Q: The target is an AMMECR1 domain-containing protein from Opisthokonta.

Target sequence: MKDVSLLVEFEDGTNYLDWEVGIHGVWIEFKDNNGRKKTATYLPEVAKEQGWTKQKAIDSLLRKGGYRGTITQEFLDAVILTRYQSKKAKVTYQEYLETC

Starting antibody Fv, numbered sequentially along each chain: VH: EVKLVESGGGLVKPGGSLKLSCAASGFTSRLFKESWIRQTPEKRLEWVATILSIFGLIYYPDSVKGRFTISKDNARNTLYLQMSSLRSGDTALYYCTRYDLKPSETDVWGQGTTVTVSS VL: DVLMTQTPLSLPVSLGDQASISCRSSQSLLFSDGNSSLEWYLQKPGQSPKLLIYKTSNRASGVPDRFSGSGSGTDFTLKISRVEAEDLGVYYCFQSLFIPFTFGSGTKLEIK

A: All structures and binding effects here are a model's predictions, not measurements.

Q: Does heavy-chain F55S leave the target bound more firmly than the starting sequence does?

A: No, far less firmly, by prediction. In CDR-H2, Phe55 packs against target Leu7, Phe10, Thr41 and Tyr84, whereas the serine design cannot be placed with confidence. A small polar side chain probably cannot fill this largely hydrophobic patch. The start remains the parent sequence, on which the next changes are made.

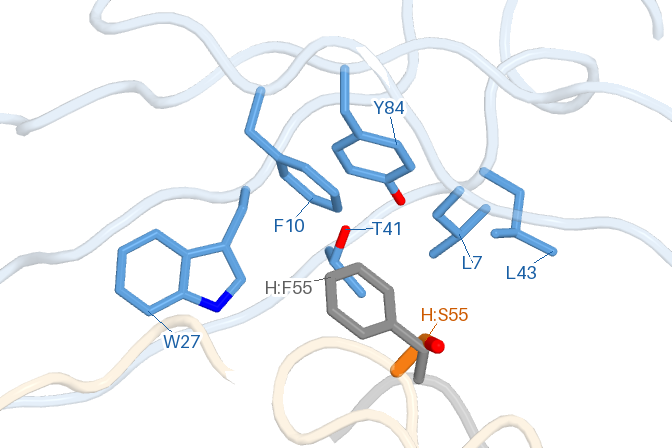
Heavy-chain F55S near target Leu7, Phe10, Thr41 and Tyr84, with the old side chain gray, the new one orange and target residues blue. Here and below, any dashes link polar atoms that lie close in one sampled model; the discussion ignores those that don't recur across predictions.

Q: What is the expected outcome of heavy-chain R30D with light-chain F31L?

A: Binding is likely improved. In CDR-H1, Asp30 keeps the arginine's packing on target Trp27 and adds a salt bridge to target Lys37. In CDR-L1, Leu31 retains target Glu9 but gives up Val8 and Lys87, and light-chain Leu97 loses its backbone hydrogen bond to that lysine. The new charge pair may outweigh these losses, though neither change is tested alone. Both enter the parent sequence.

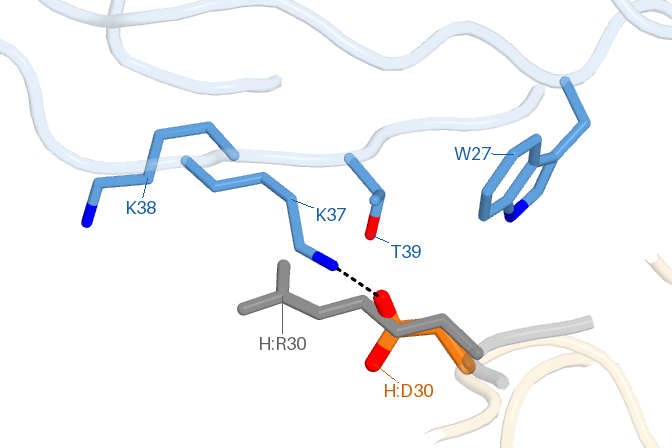
Heavy-chain R30D near target Trp27 and Lys37.

Q: Will heavy-chain L57I with light-chain S96P and F98Y let the binder engage the target more strongly?

A: No, less strongly, the model predicts. Heavy-chain Ile57 packs on target Leu7 as leucine does, and light-chain Pro96, like serine, only grazes target Leu6. The visible loss is in CDR-L3, where Phe98 rests against target Lys90 and tyrosine finds no lasting contact. That may be the cost, although proline could also strain the loop. None is kept.

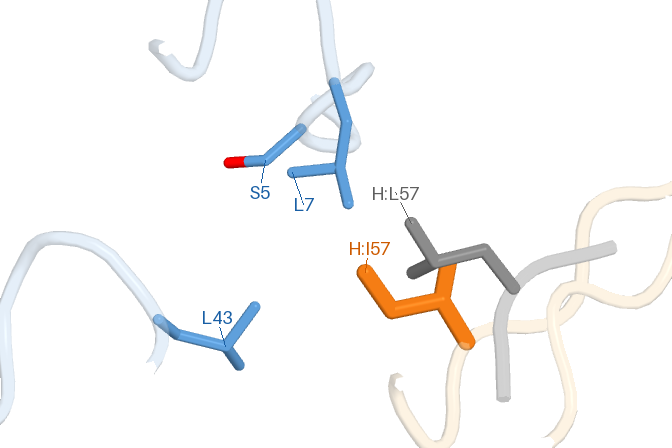
Heavy-chain L57I near target Ser5, Leu7 and Leu43.

Q: Does heavy-chain I54Q strengthen the binder's hold?

A: Yes, it is predicted to strengthen binding. Ile54 in CDR-H2 hardly reaches target Trp27, while glutamine packs against it. Heavy-chain Phe55 also gains that tryptophan as heavy-chain Asp30 leaves it. The longer, flexible side chain may settle more easily along the ring. Gln54 joins the parent sequence.

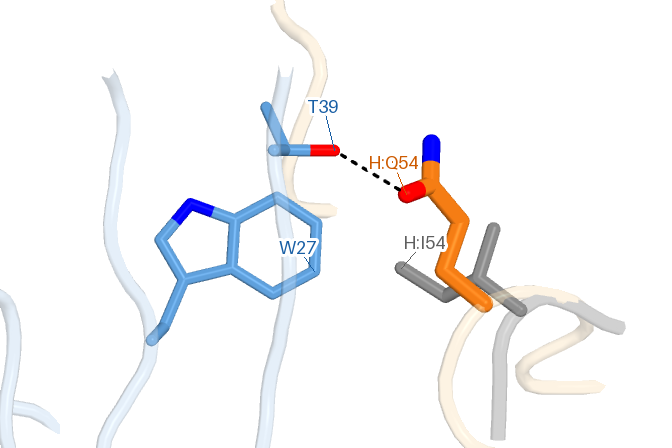
Heavy-chain I54Q near target Trp27 and Thr39.

Q: Is heavy-chain L52F with light-chain D33N and L97E an upgrade over the parent sequence?

A: Yes, it's a predicted upgrade. Heavy-chain Leu52 only brushes target Leu7, but phenylalanine packs on both Leu7 and Phe10. Light-chain Asp33 sits close to the like charge of target Glu9; neutral asparagine removes that likely repulsion and hydrogen-bonds to target Glu9 and Glu11. Light-chain Glu97 trades leucine's packing on target Lys87 for a backbone hydrogen bond.

Nearby, light-chain Leu31 gains target Val8 and Lys87, and light-chain Ser32 bonds to target Gln85. The credit cannot be divided, and all three changes are carried forward.

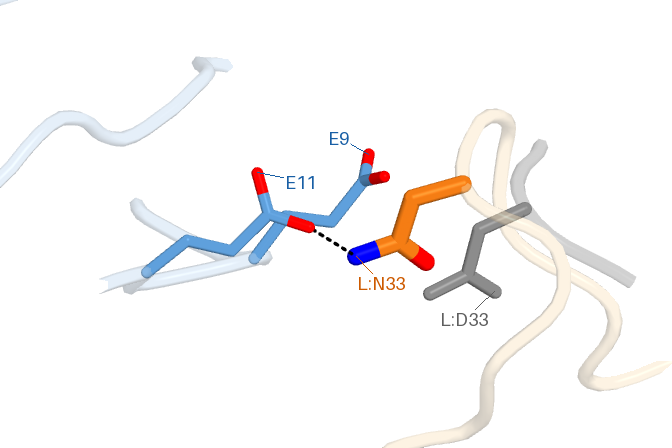
Light-chain D33N near target Glu9 and Glu11.

Q: If the binder carried heavy-chain F52L and Y59D with light-chain I99L, would binding get stronger?

A: No, it would be expected to weaken greatly. Heavy-chain Leu52 gives up the ring's packing on target Leu7 and Phe10. Heavy-chain Tyr59 lies along target Val4, Ser5 and Leu6 and hydrogen-bonds to the Ser5 backbone, while aspartate scarcely reaches this stretch. Light-chain Leu99 adds packing on target Val4 and a backbone bond to Ala89, apparently too little to offset two lost rings. The parent sequence stands.

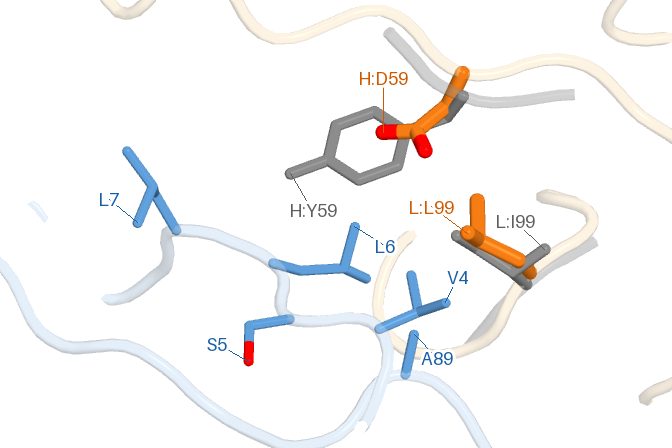
Light-chain I99L and heavy-chain Y59D near target Val4, Ser5, Leu6 and Ala89.

Q: Do heavy-chain K33Y and Y59W with light-chain E97L give a firmer grip?

A: No, the modelled grip is less firm. Heavy-chain Tyr33 packs on target Leu6 and bonds to the Leu7 backbone, which lysine hardly reaches. Heavy-chain Trp59 keeps target Leu6 but moves its hydrogen bond from Ser5 to Val4. Light-chain Leu97 swaps its backbone bond for packing on target Lys87, Lys88 and Ala89.

The whole pose shifts. Light-chain Lys55 gains a salt bridge to target Glu9, but heavy-chain Asp30 loses its bridge to target Lys37. The added bulk may displace the binder, and the changes are dropped.

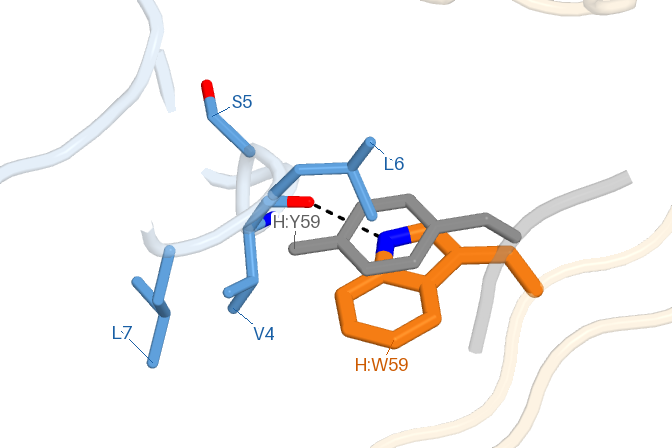
Heavy-chain Y59W near target Val4, Ser5 and Leu6.

Q: How is light-chain F98W expected to compare with the parent sequence?

A: Binding is likely impaired. Tryptophan fails to keep phenylalanine's contact with target Lys90. Light-chain Leu31 also loses target Val8 and Lys87, though light-chain Ser32 gains a backbone bond to target Glu9. Tyrosine loses the same Lys90 contact, suggesting that the plain phenyl ring fits best. Phe98 stays.

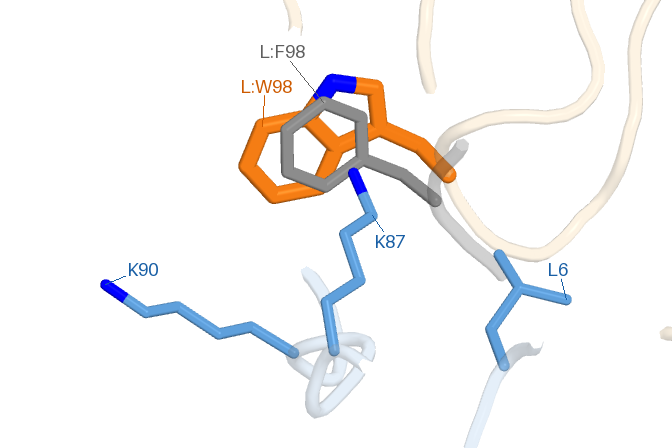
Light-chain F98W near target Leu6, Lys87 and Lys90.

Q: Will heavy-chain Q54I make the binder engage more strongly?

A: No, about as strongly, in the prediction. Isoleucine again makes only glancing contact with target Trp27, and heavy-chain Phe52 loses target Leu7. Glutamine's earlier advantage thus seems to depend on the surrounding sequence, and the contacts do not explain why. The parent sequence keeps Gln54.

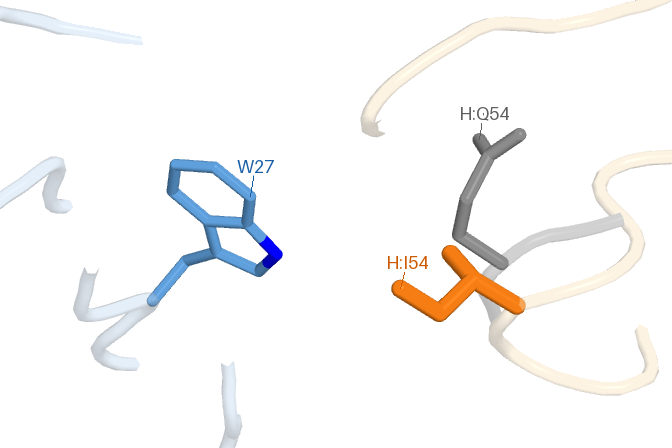
Heavy-chain Q54I near target Trp27.

Q: Do heavy-chain F52V and F55L strengthen the hold on the target?

A: No, predicted binding gets much weaker. Val52 makes no stable contact where phenylalanine reaches target Leu7 and Phe10. Leu55 keeps target Leu7, Trp27 and Thr41 but loses Phe10 and Tyr84. Both positions let go of target Phe10, suggesting that this patch needs the reach of aromatic rings as well as hydrophobicity. Both phenylalanines stay.

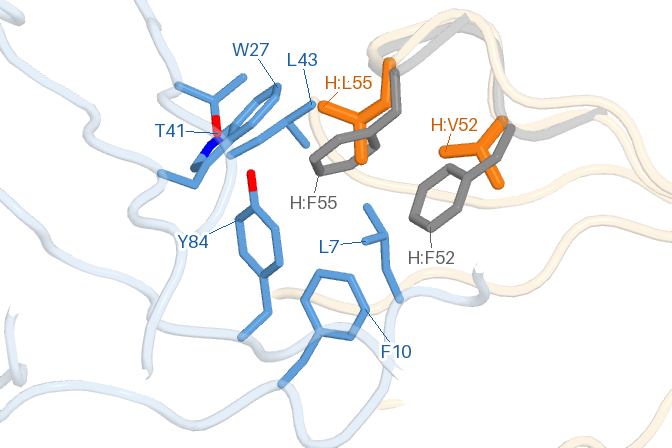
Heavy-chain F55L and F52V near target Leu7, Phe10, Trp27 and Tyr84.

Q: Is light-chain I99L alone an upgrade?

A: No, it's a sideways move in the model. Both isomers pack on target Leu6 and Ala89, so either aliphatic shape seems to serve. This points to the heavy-chain changes as the cause of the earlier drop with F52L and Y59D. Ile99 is retained.

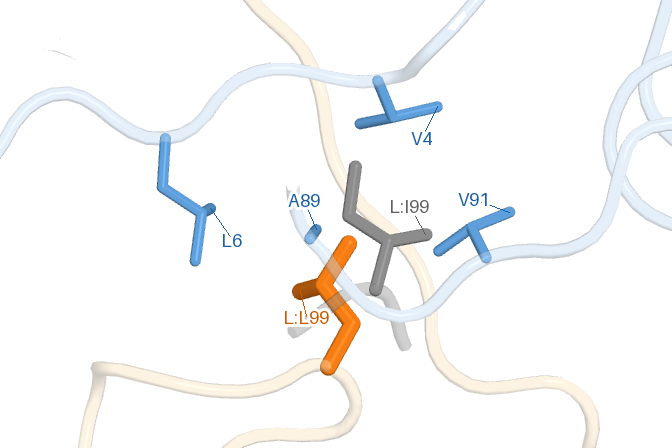
Light-chain I99L near target Leu6 and Ala89.

Q: With heavy-chain D30S and L57E plus light-chain L31F, would binding get stronger?

A: No, it would weaken sharply, by prediction. Heavy-chain Ser30 touches target Trp27 but cannot form the salt bridge to Lys37. Heavy-chain Glu57 replaces hydrophobic packing on target Leu7 with a charge that hardly makes contact. Light-chain Phe31 adds target Gln85, yet its neighbours Ser32 and Asn33 lose hydrogen bonds, and light-chain Glu97 ends up near the like charge of target Glu9. Any of these could contribute, and no change is kept.

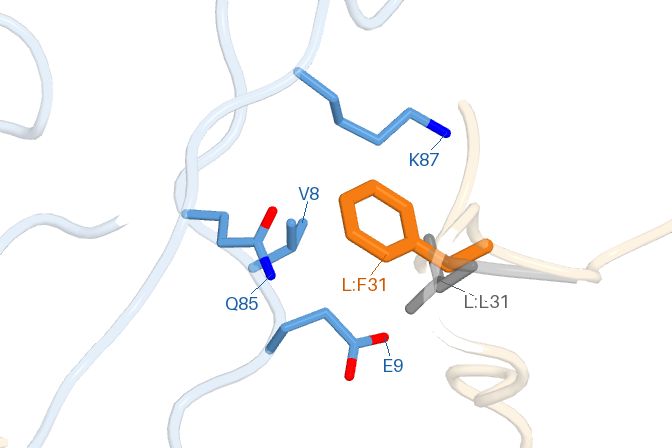
Light-chain L31F near target Val8, Glu9, Gln85 and Lys87.

Q: Does light-chain Q27G leave the target more firmly bound?

A: No, it is predicted to be bound just as firmly. Gln27 in CDR-L1 only skims target Lys90, so glycine probably gives up little by losing that touch. The parent sequence is unchanged.

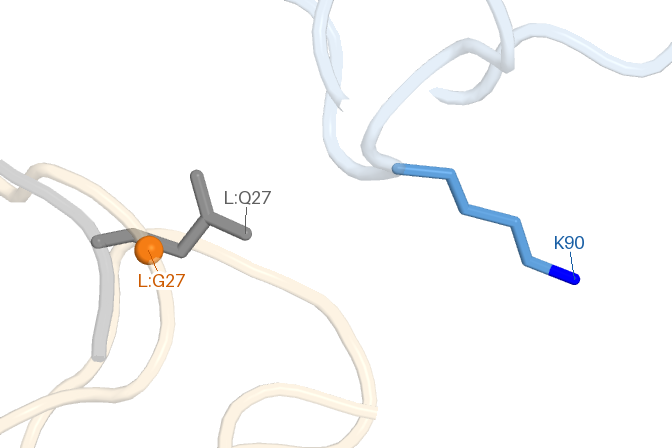
Light-chain Q27G near target Lys90.

Q: What is expected from heavy-chain D30R with light-chain E97V?

A: Binding is likely impaired. Heavy-chain Arg30 loses the salt bridge and brings a positive charge toward target Lys37, which it only grazes. Light-chain Val97 keeps the backbone bond to target Lys87 and adds packing there. The lost charge pair is the likelier cause, though it is not isolated. Neither change is adopted.

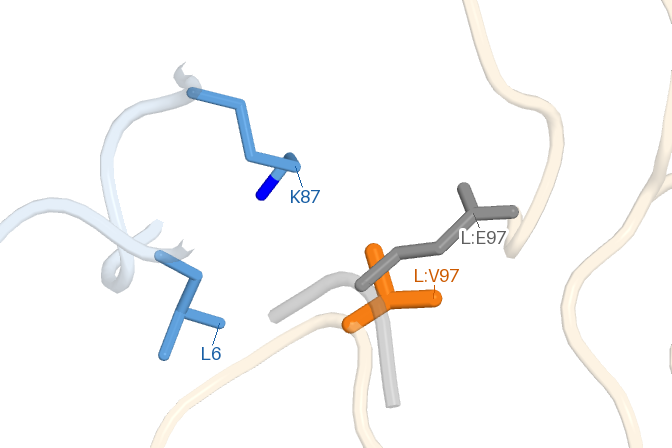
Light-chain E97V near target Leu6 and Lys87.

Q: Will heavy-chain L31M and Q54S with light-chain F101W engage the target more strongly?

A: No, far less strongly, as modelled. Heavy-chain Met31 keeps target Phe10 and Trp27 and adds Thr82, while heavy-chain Ser54 loses target Trp27. Light-chain Trp101 packs on target Leu6 as phenylalanine does.

Light-chain Glu97 gains a salt bridge to target Lys87, but CDR-L1 loses packing on target Val8 and hydrogen bonds to Gln85 and Glu9. The larger ring may disturb that loop, though the contacts do not clearly explain so large a drop. The parent sequence stands.

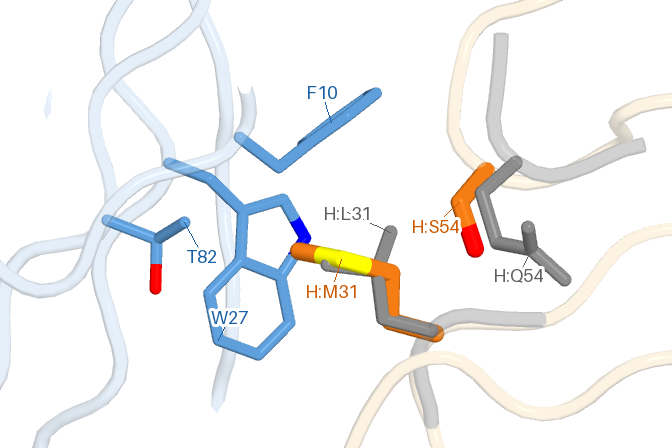
Heavy-chain L31M and Q54S near target Phe10, Trp27 and Thr82.

Q: Do heavy-chain F55H and light-chain S32K strengthen binding?

A: No, computed binding gets weaker. Heavy-chain His55 keeps target Leu7 and Tyr84, hydrogen-bonding to the latter, but loses Phe10, Trp27 and Thr41. Light-chain Lys32 replaces serine's bonds to target Glu9 and Gln85 with a backbone bond to Glu9 and forms no salt bridge. As with serine and leucine at heavy-chain 55, histidine probably covers too little of the patch. Both changes are dropped.

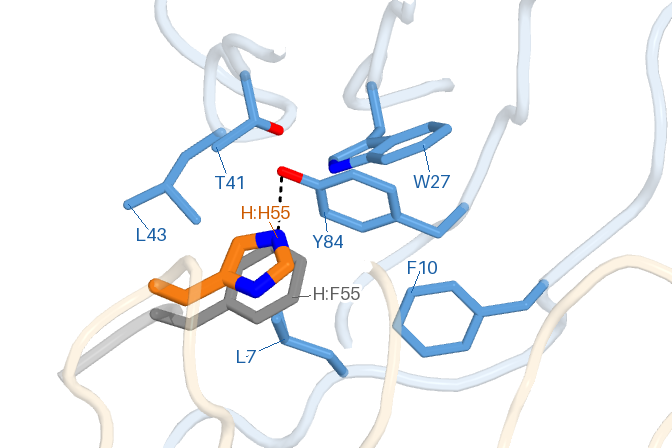
Heavy-chain F55H near target Leu7, Phe10, Trp27, Thr41 and Tyr84.

Q: Which design is best overall?

A: It is the one with heavy-chain R30D, L52F and I54Q and light-chain F31L, D33N and L97E. It is predicted to bind far better than the start, with a confidently modelled interface.

Final sequence: VH: EVKLVESGGGLVKPGGSLKLSCAASGFTSDLFKESWIRQTPEKRLEWVATIFSQFGLIYYPDSVKGRFTISKDNARNTLYLQMSSLRSGDTALYYCTRYDLKPSETDVWGQGTTVTVSS VL: DVLMTQTPLSLPVSLGDQASISCRSSQSLLLSNGNSSLEWYLQKPGQSPKLLIYKTSNRASGVPDRFSGSGSGTDFTLKISRVEAEDLGVYYCFQSEFIPFTFGSGTKLEIK

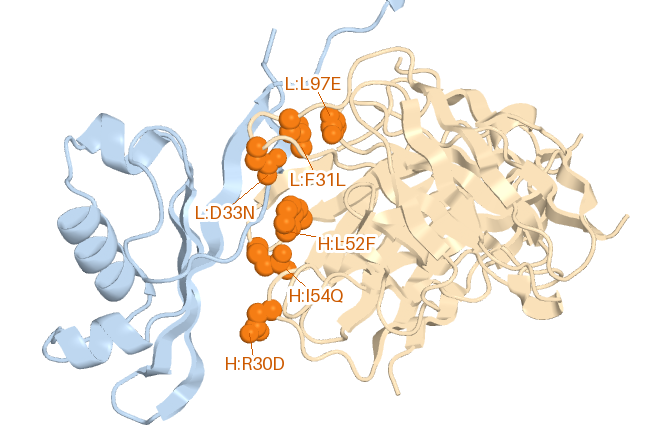
The final complex, with the target pale blue, the binder pale orange and side chains that differ from the start as orange spheres.

Q: What does this target want from a binder?

A: The predictions favor an aromatic CDR-H2. Heavy-chain Phe55, the best-supported position, covers target Leu7, Phe10, Trp27, Thr41 and Tyr84. Heavy-chain Phe52 and Leu57 add hydrophobic packing beside it, and Tyr59 lies along target Val4 to Leu6. In CDR-L3, they favor Phe98 against target Lys90, and either isoleucine or leucine at position 99.

Around this core, they favor matched polar groups, mostly on evidence from combined changes. Heavy-chain Asp30 pairs with target Lys37, and light-chain Ser32 and Asn33 hydrogen-bond around target Glu9, Glu11 and Gln85. Heavy-chain Lys102, never varied, bridges to target Asp12.

They disfavor shrinking the CDR-H2 rings, enlarging light-chain Phe98, putting acids against the hydrophobic strand from target Val4 to Leu7, and facing target Glu9 or Lys37 with a like charge.